# Side-chain preferences of a minibinder against a Sphingomonas gene transfer agent protein

The surface covered by the binder, on a gene transfer agent protein from Sphingomonas, was a face of β-strands bordered by loops. It combined a hydrophobic patch, several basic side chains and an acidic edge. The binder was an 80-residue miniprotein whose first helix supplied most of the interface, supported by the second and third. All structures and outcomes described here reflect computational predictions of that interface, and none was measured in a laboratory.

Target sequence: MTVRDTILAAIVAALAPLAPEVELEPAGDPIDFPALGITDSGHRVLEREVDITRRVMTVTVDGFVEGEGGLAPTAARNRLHAAVVAALLDDGTLGGTVELIEDADARLFAAQLSSKRRLGFAQDFDVQFTTARADPALAA

Starting binder: DERERRVQESLVRIARMLLVWATYLQRENGEKIDLREAGVIWAKNLLGYSEEEARAFYEREKDENEERYRAERALRRARA

This is the structural model for those sequences.
């Protein structure tokens, strides 16, 4: 299992209590709400050393709530968003899985079709980890 | 610019999911929804597309949306 897979699994585990539906790389529309989707959005190199490379992975968490109308769906979305950030930034390391995790940019949205409302967010997280210089799959 | 690209990729992902949602509401819940109109509106509002670009977006996405919807429906039937 690669270091990226280990990080993503830790994120799924941290978020699992927050929603009935938590899915890595979701393929379709959520069924149960609130719902969370986790997307690996790539990485960049932070520093290179002789034996290791420090990297920053971007992981995006999409959150969705549904409601009938009124102000309750907005509050539910905002509570879910805050809970996601709190869960992933708890000790700043995903329980020692990574060197550092920090929240980055977020986008919020609201959509209405007929009598149904869907509100959500996409929150980026920057995740610092170190690999062998020549092997991005091997934790170092 | 890379930040802007990541934001745009996230919004494309959201627009695609909203189109699946609209398809589900239309077909499974009997809602009266024009899928083309919905897709064009979201492409304009979320992605910042012109009318022409938004129509092109819908035309590119409609076949993949059908596949996404069919896959989602099959998963929901299996979970039920």
């Amino acid at each position: 299992m690669t270091v990226r897979d280990t990080i993503l699994a830790a994120i799924v585990a941290a978020l699992a209590p927050l929603a009935p539906e938590v899915e890595l790389e979701p393929a379709g529309d959520p069924i149960d709400f609130p719902a969370l989707g986790i997307t690996d959005s790539g990485h960049r190199v932070l520093e290179r050393e002789v034996d290791i490379t420090r990297r920053v992975m971007t992981v995006t968490v999409d959150g969705f709530v549904e409601g009938e109308g009124g102000l309750a769906p907005t509050a539910a979305r905002n509570r879910l968003h805050a809970a996601v950030v709190a869960a992933l930034l708890d000790d700043g390391t995903l329980g020692g899985t990574v060197e550092l995790i920090e929240d980055a940019d977020a986008r919020l949205f609201a959509a209405q079709l007929s009598s149904k409302r869907r509100l959500g967010f996409a929150q980026d997280f920057d995740v610092q980890f170190t690999t062998a210089r020549a092997d991005p799959a091997l934790a170092a | 610019d890379e930040r802007e690209r990541r934001v745009q990729e996230s919004l494309v992902r959201i627009a695609r999911m909203l189109l699946v949602w609209a398809t589900y509401l239309q077909r499974e819940n009997g809602e009266k929804i024009d899928l083309r109109e919905a897709g064009v509106i979201w492409a304009k509002n979320l992605l910042g597309y012109s009318e022409e670009e938004a129509r092109a977006f819908y035309e590119r996405e409609k076949d993949e949306n059908e596949e996404r919807y069919r896959a989602e429906r099959a998963l929901r039937r299996a979970r039920a």

Each variant was made from, and compared with, the best design so far, called the incumbent. Mutations always refer to the binder and were carried forward only where stated.

## A22M and R79M

The variant carrying A22M and R79M underperformed the starting design in silico. Binder Ala22 had grazed target Leu113, and binder Arg79 had rested against target Ile31. The variant could not be placed reliably on the target, and the effects of the two mutations could not be separated.

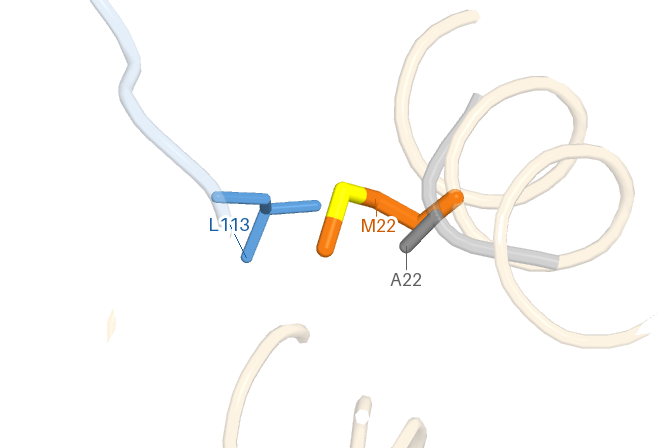
A22M is overlaid on the incumbent's pose near target Leu113, with the old side chain gray, the new one orange and the target blue. These views use one predicted model apiece and draw its polar contacts as dashes; the description keeps to bonds found in a majority of the models.

## R3F

R3F was predicted to weaken binding. Binder Arg3 had packed against target Asp105 and formed a salt bridge with it. No dependable pose emerged for the variant, but phenylalanine cannot pair with a carboxylate, which suggested that the charge mattered.

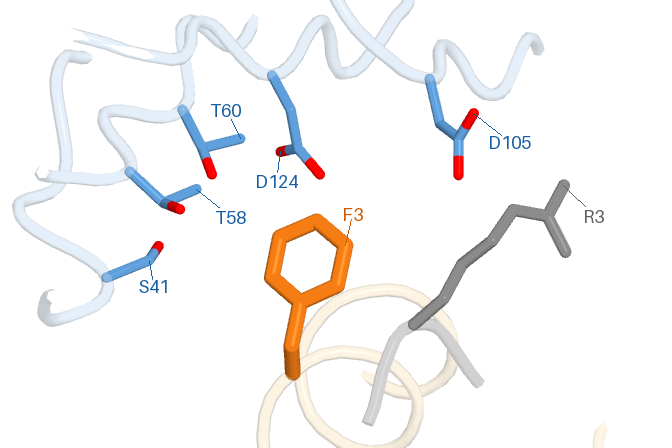
R3F is overlaid on the incumbent's pose near target Thr58, Asp105 and Asp124.

## R13T

With R13T, predicted binding was weaker. Binder Arg13 had reached from the first helix to form a salt bridge with target Asp62. The variant's placement was uncertain, although a short, neutral threonine presumably could not replace that interaction.

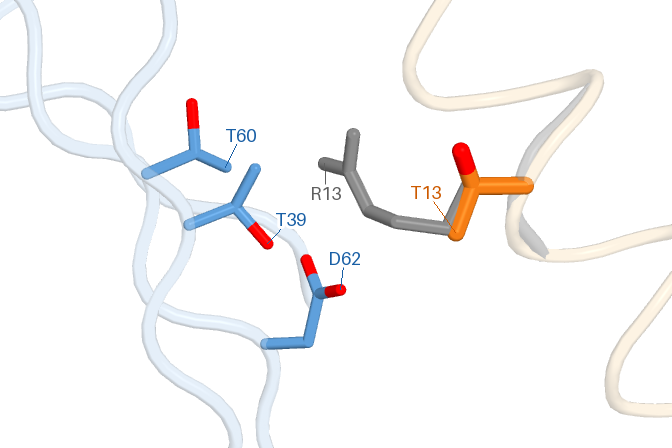
R13T is overlaid on the incumbent's pose near target Thr39, Thr60 and Asp62.

## W42F

W42F was predicted to destabilize the complex. From the second helix, binder Trp42 had covered target Ala111 and Leu113. A smaller ring may have buried this hydrophobic patch less well, but no reliable pose was available to confirm it.

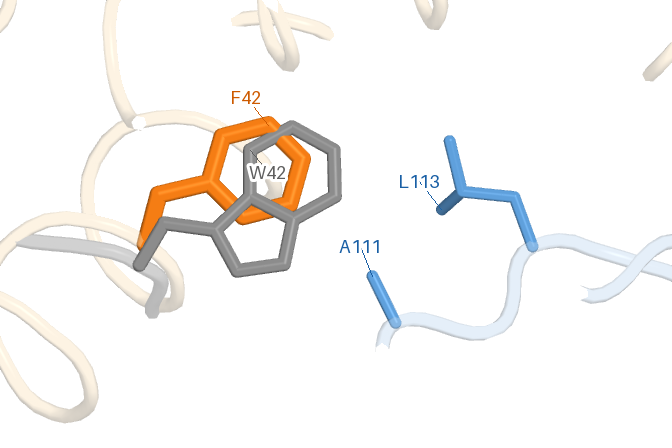
W42F is overlaid on the incumbent's pose beside target Ala111 and Leu113.

## E72N and L75R

Together, E72N and L75R outperformed the starting design in silico by a wide margin, and this variant became the incumbent. In the third helix, binder Leu75 had lacked a consistent partner, whereas arginine formed a salt bridge with target Glu21 and lay against target Ile31. Binder Asn72 kept the glutamate's hydrogen bond to the backbone of target Asp29, though not its packing, and binder Arg79 gained a salt bridge with target Asp32. Removing a negative charge and adding a positive one probably suited this acidic edge.

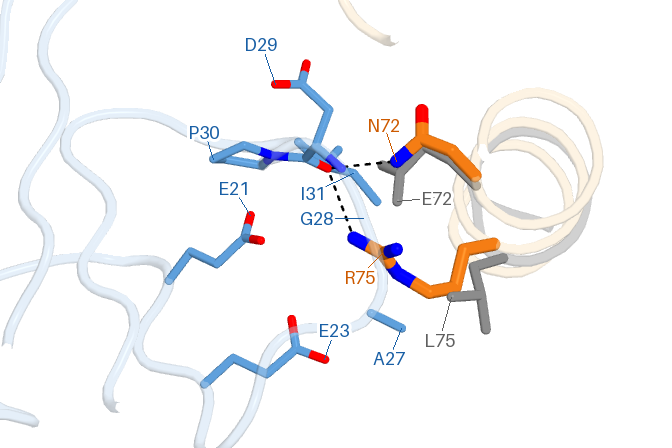
E72N and L75R are shown with target Glu21, Glu23, Asp29 and Ile31.

## S10V and L18F

S10V with L18F left predicted binding essentially unchanged. Binder position 10 exchanged a hydrogen bond to target Arg107 for packing against target Thr39 and Thr60. Binder Leu18 had contacted target Ala111, and phenylalanine also reached target Phe64, Phe109 and Arg118. Losses elsewhere, including the salt bridge from binder Arg3 to target Asp105, may have offset the added packing.

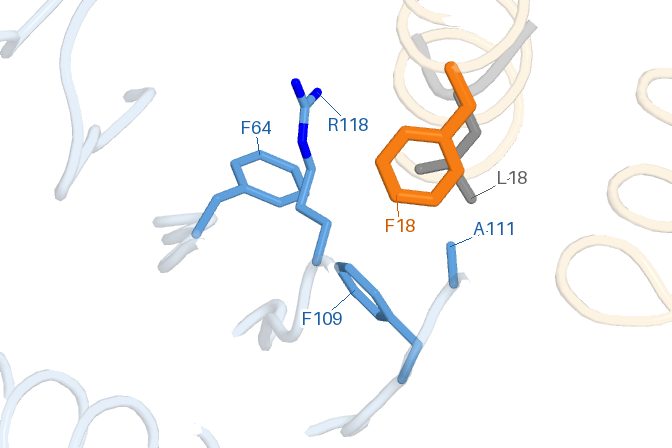
L18F is shown among target Phe64, Phe109, Ala111 and Arg118.

## V7R

V7R was predicted to strengthen binding and was carried forward. Both valine and arginine at this first-helix position lay against target Arg107, so the contacts did not explain the gain.

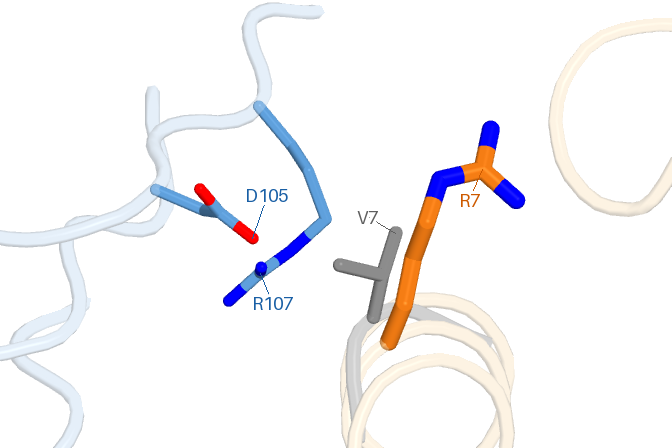
V7R is shown beside target Asp105 and Arg107.

## R75L

The reversion R75L underperformed in silico. In the incumbent, binder Arg75 formed salt bridges with target Glu21 and Glu23, hydrogen-bonded to the backbone of target Asp29 and leaned on target Ile31. Leucine only brushed that isoleucine. This single mutation showed that the arginine contributed to predicted binding in its own right.

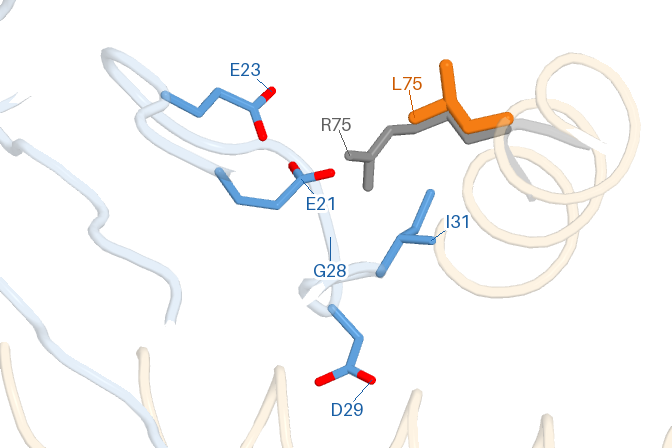
R75L is shown with target Glu21, Glu23, Asp29 and Ile31.

## R3N and R13M

Predicted binding was weaker with R3N and R13M. Binder Asn3 made no lasting contact, and binder Met13 only skimmed target Pro26, Thr39 and Asp62. The arginines' salt bridges to target Asp105 and Asp62 disappeared, a likely cause given the earlier single mutations at these positions.

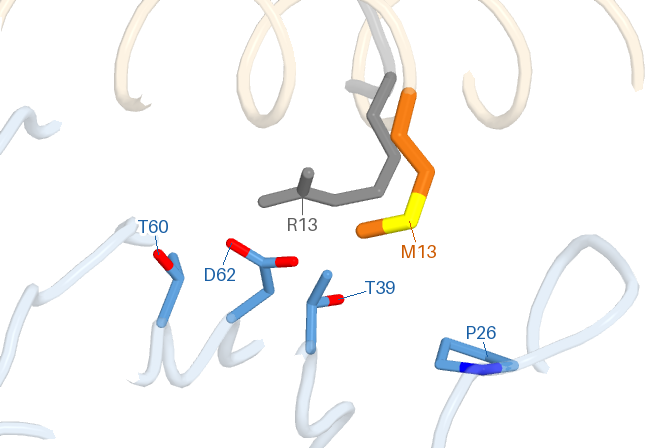
R13M is shown near target Pro26, Thr39, Thr60 and Asp62.

## L18I

L18I performed about as well as the incumbent in silico. Isoleucine sat against target Ala111, as leucine had, while nearby contacts rearranged. Binder position 18 appeared to accept hydrophobic side chains of different shapes.

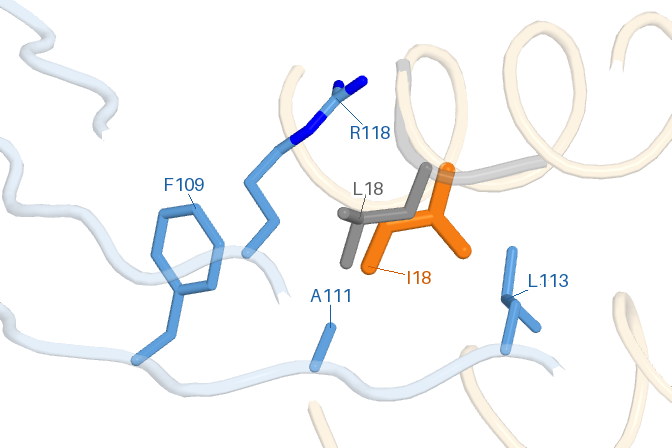
L18I is shown with target Phe109, Ala111, Leu113 and Arg118.

## I14F, A38K and N72S

Combining I14F, A38K and N72S made no appreciable difference to predicted binding. Binder Phe14 kept the isoleucine's contact with target Phe109 and added target Phe64, Ala110 and Ala111. Binder Lys38, like alanine, hardly met target Leu113, and binder Ser72 preserved the hydrogen bond to the backbone of target Asp29. Broader aromatic packing thus brought no net advantage in this combination.

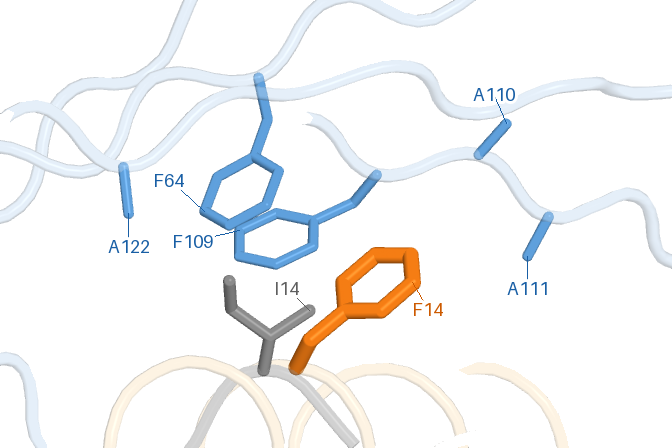
I14F is shown among target Phe64, Phe109, Ala110 and Ala111.

## M17S and W21E

M17S and W21E were jointly predicted to destabilize the complex. Binder position 17 traded packing against target Pro26 and Phe64 for hydrogen bonds to target Asp29 and Arg118. Binder Trp21 had hydrogen-bonded to target Glu66 while lying across target Ala111, Leu113, Lys116 and Arg118. Glutamate formed salt bridges with the basic pair but also sat near target Asp29 and Glu66. Repulsion and reduced hydrophobic burial may have outweighed the new polar contacts.

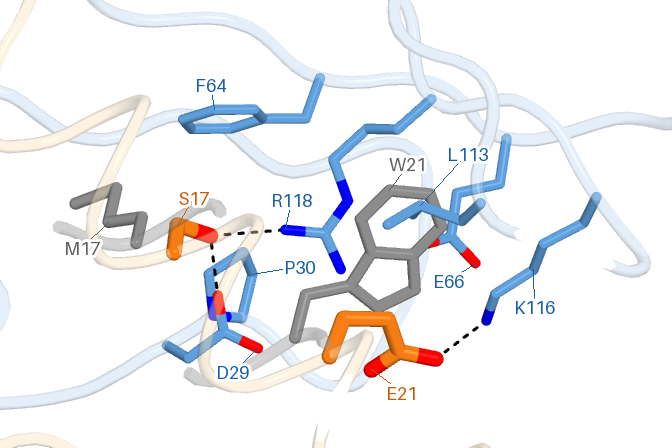
W21E and M17S are shown with target Asp29, Phe64, Glu66, Lys116 and Arg118.

## R7L, W21Y and N29E

With R7L, W21Y and N29E, predicted binding was much weaker. Binder position 7 shifted from target Arg107 to target Asp105, and binder position 29 lost its faint contact with target Lys116. Binder Tyr21 still hydrogen-bonded to target Glu66 and now met target Asp29, but no longer covered target Ala111 or Lys116. Losing the favorable arginine and the larger ring could both have contributed.

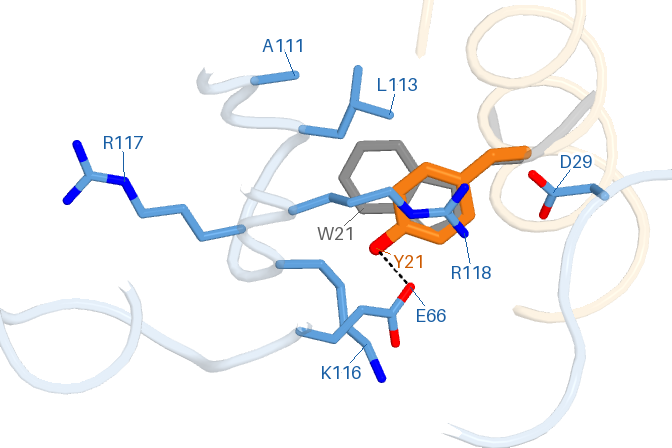
W21Y is shown with target Asp29, Glu66, Ala111, Leu113, Lys116 and Arg118.

## V20Y and Y24R

The pair V20Y and Y24R underperformed in silico. Binder Tyr20 rested against target Asp29, as valine had. Binder position 24, previously without a stable contact, gained a salt bridge to that aspartate but brought positive charge close to target Arg118. This repulsion may have cost more than the new pairing provided.

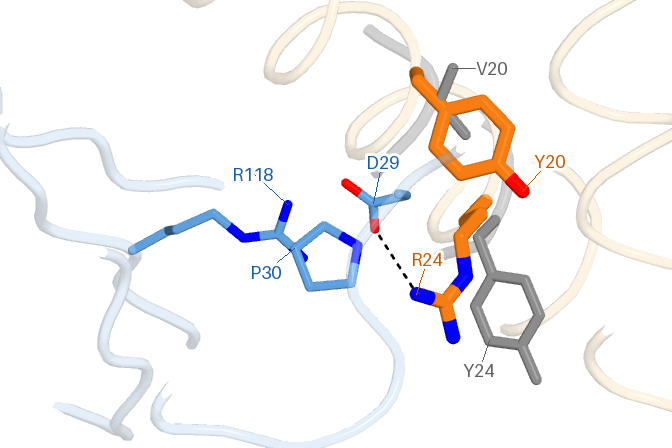
Y24R and V20Y are shown near target Asp29, Pro30 and Arg118.

## S10K and A22K

S10K with A22K was predicted to destabilize the complex severely. Binder Ser10 had hydrogen-bonded to target Arg107, and binder Ala22 had lain at the fringe of target Leu113. Long, charged lysines might have crowded these sites or repelled the arginine, but without a trustworthy pose this remained conjecture.

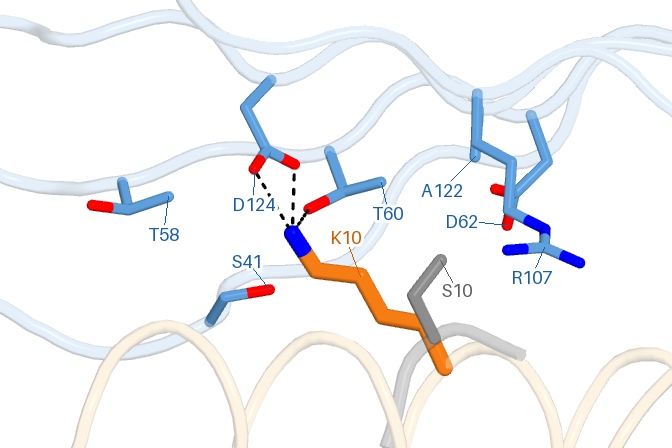
S10K is overlaid on the incumbent's pose near target Thr60, Asp62, Arg107 and Asp124.

## R13Q, V20A and R76L

The variant with R13Q, V20A and R76L greatly underperformed in silico. Binder Gln13 lost the salt bridge to target Asp62, and binder Ala20 no longer reached target Asp29. Binder Leu76 stayed against target Ile31 but gave up a salt bridge to target Asp29 and a hydrogen bond to the backbone of target Pro30. The result agreed with the other replacements of binder Arg13, although the individual costs were unresolved.

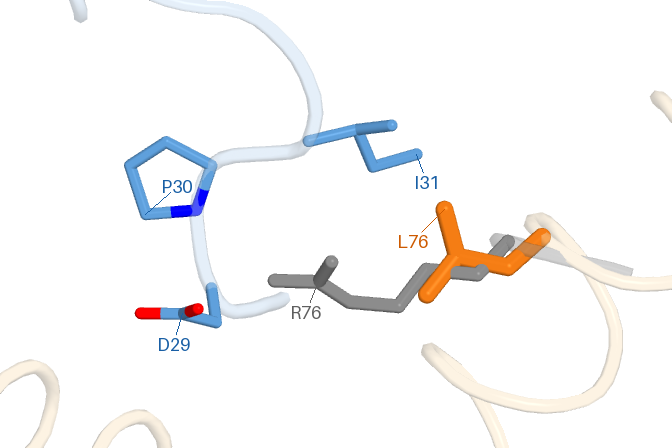
R76L is shown beside target Asp29, Pro30 and Ile31.

## L11D, I14V and R75N

L11D, I14V and R75N together were predicted to weaken binding. Binder Asp11 kept the leucine's packing against target Arg107 and added a salt bridge, while binder Val14 remained against target Phe109. Binder Asn75, however, lost the arginine's polar network and scarcely reached target Ile31. By analogy with R75L, that loss was a plausible cause.

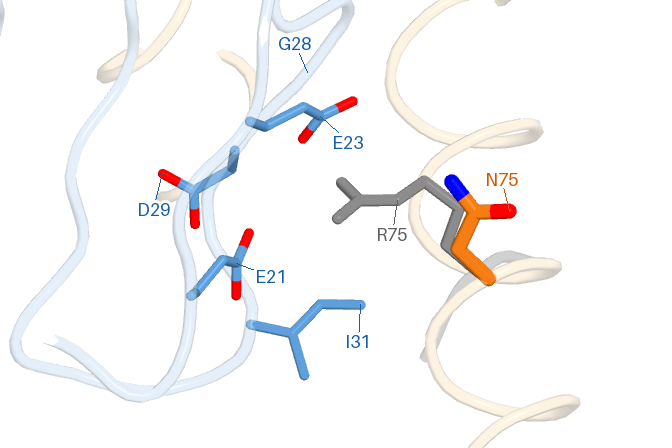
R75N is shown with target Glu21, Glu23, Asp29 and Ile31.

## M17F, N29E and A38E

Predicted binding was stronger with M17F, N29E and A38E, and all were retained. Binder Met17 had contacted target Pro26 and Phe64, whereas phenylalanine spanned target Gly28, Asp29, Pro30 and Phe64. Marginal contacts became a salt bridge from binder Glu29 to target Lys116 and packing of binder Glu38 against target Leu113. Any of these could have helped, although N29E had formed no such bridge in its earlier combination. Binder Arg76 lost its polar contacts with target Asp29 and Pro30, suggesting that they were dispensable here.

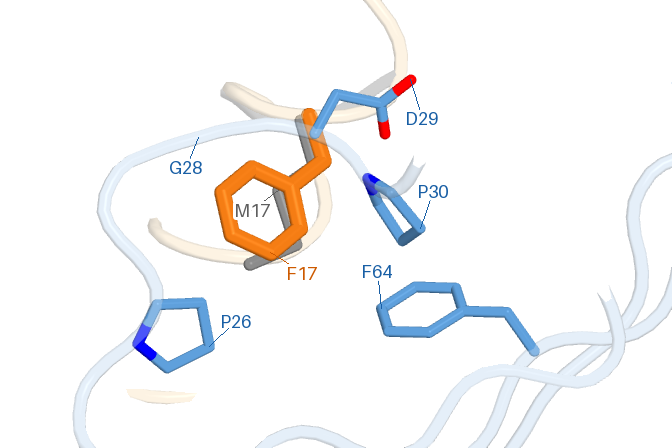
M17F is shown among target Pro26, Gly28, Asp29, Pro30 and Phe64.

## The design with V7R, M17F, N29E, A38E, E72N and L75R

The best design overall carried these six mutations. It far outperformed the starting design in silico, and its interface was predicted with confidence.

Final binder: DERERRRQESLVRIARFLLVWATYLQREEGEKIDLREEGVIWAKNLLGYSEEEARAFYEREKDENEERYRANRARRRARA

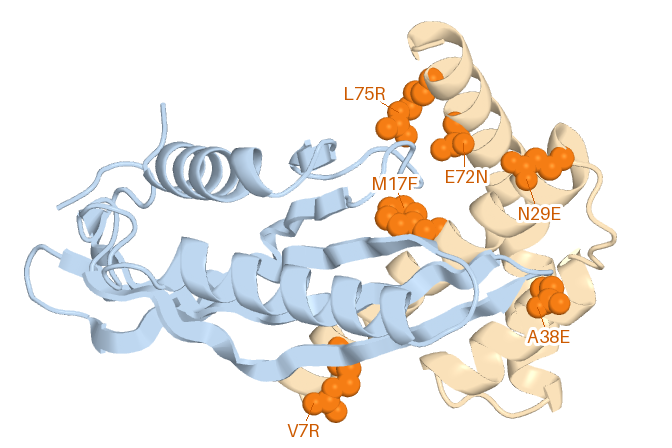
The final complex is shown with the target pale blue, the binder pale orange and the side chains that differ from the start as orange spheres.

The predictions favored arginines facing the target's acidic residues: binder Arg3 at target Asp105, binder Arg13 at target Asp62, and binder Arg75 at target Glu21 and Glu23. Along the acidic edge, the preferred design also had binder Arg79 and a neutral hydrogen-bonding residue at binder position 72. Arginine was favored over valine at binder position 7, for no evident structural reason.

At the hydrophobic patch, the predictions favored large aromatic side chains. Binder Trp42 covered target Leu113, and binder Trp21 combined broad packing with a hydrogen bond to target Glu66, though it was never varied alone. Binder Phe17, Glu29 and Glu38 were supported as a group. Binder positions 14 and 18 tolerated other hydrophobic residues without an evident reward for extra bulk.

The predictions argued against removing the salt-bridging arginines at binder positions 3, 13 and 75, or shrinking either interface tryptophan. More tentatively, because the mutations came in combination, they disfavored lysine at binder position 10, long side chains at binder position 22, and new salt bridges that also placed a charge beside a like charge on the target.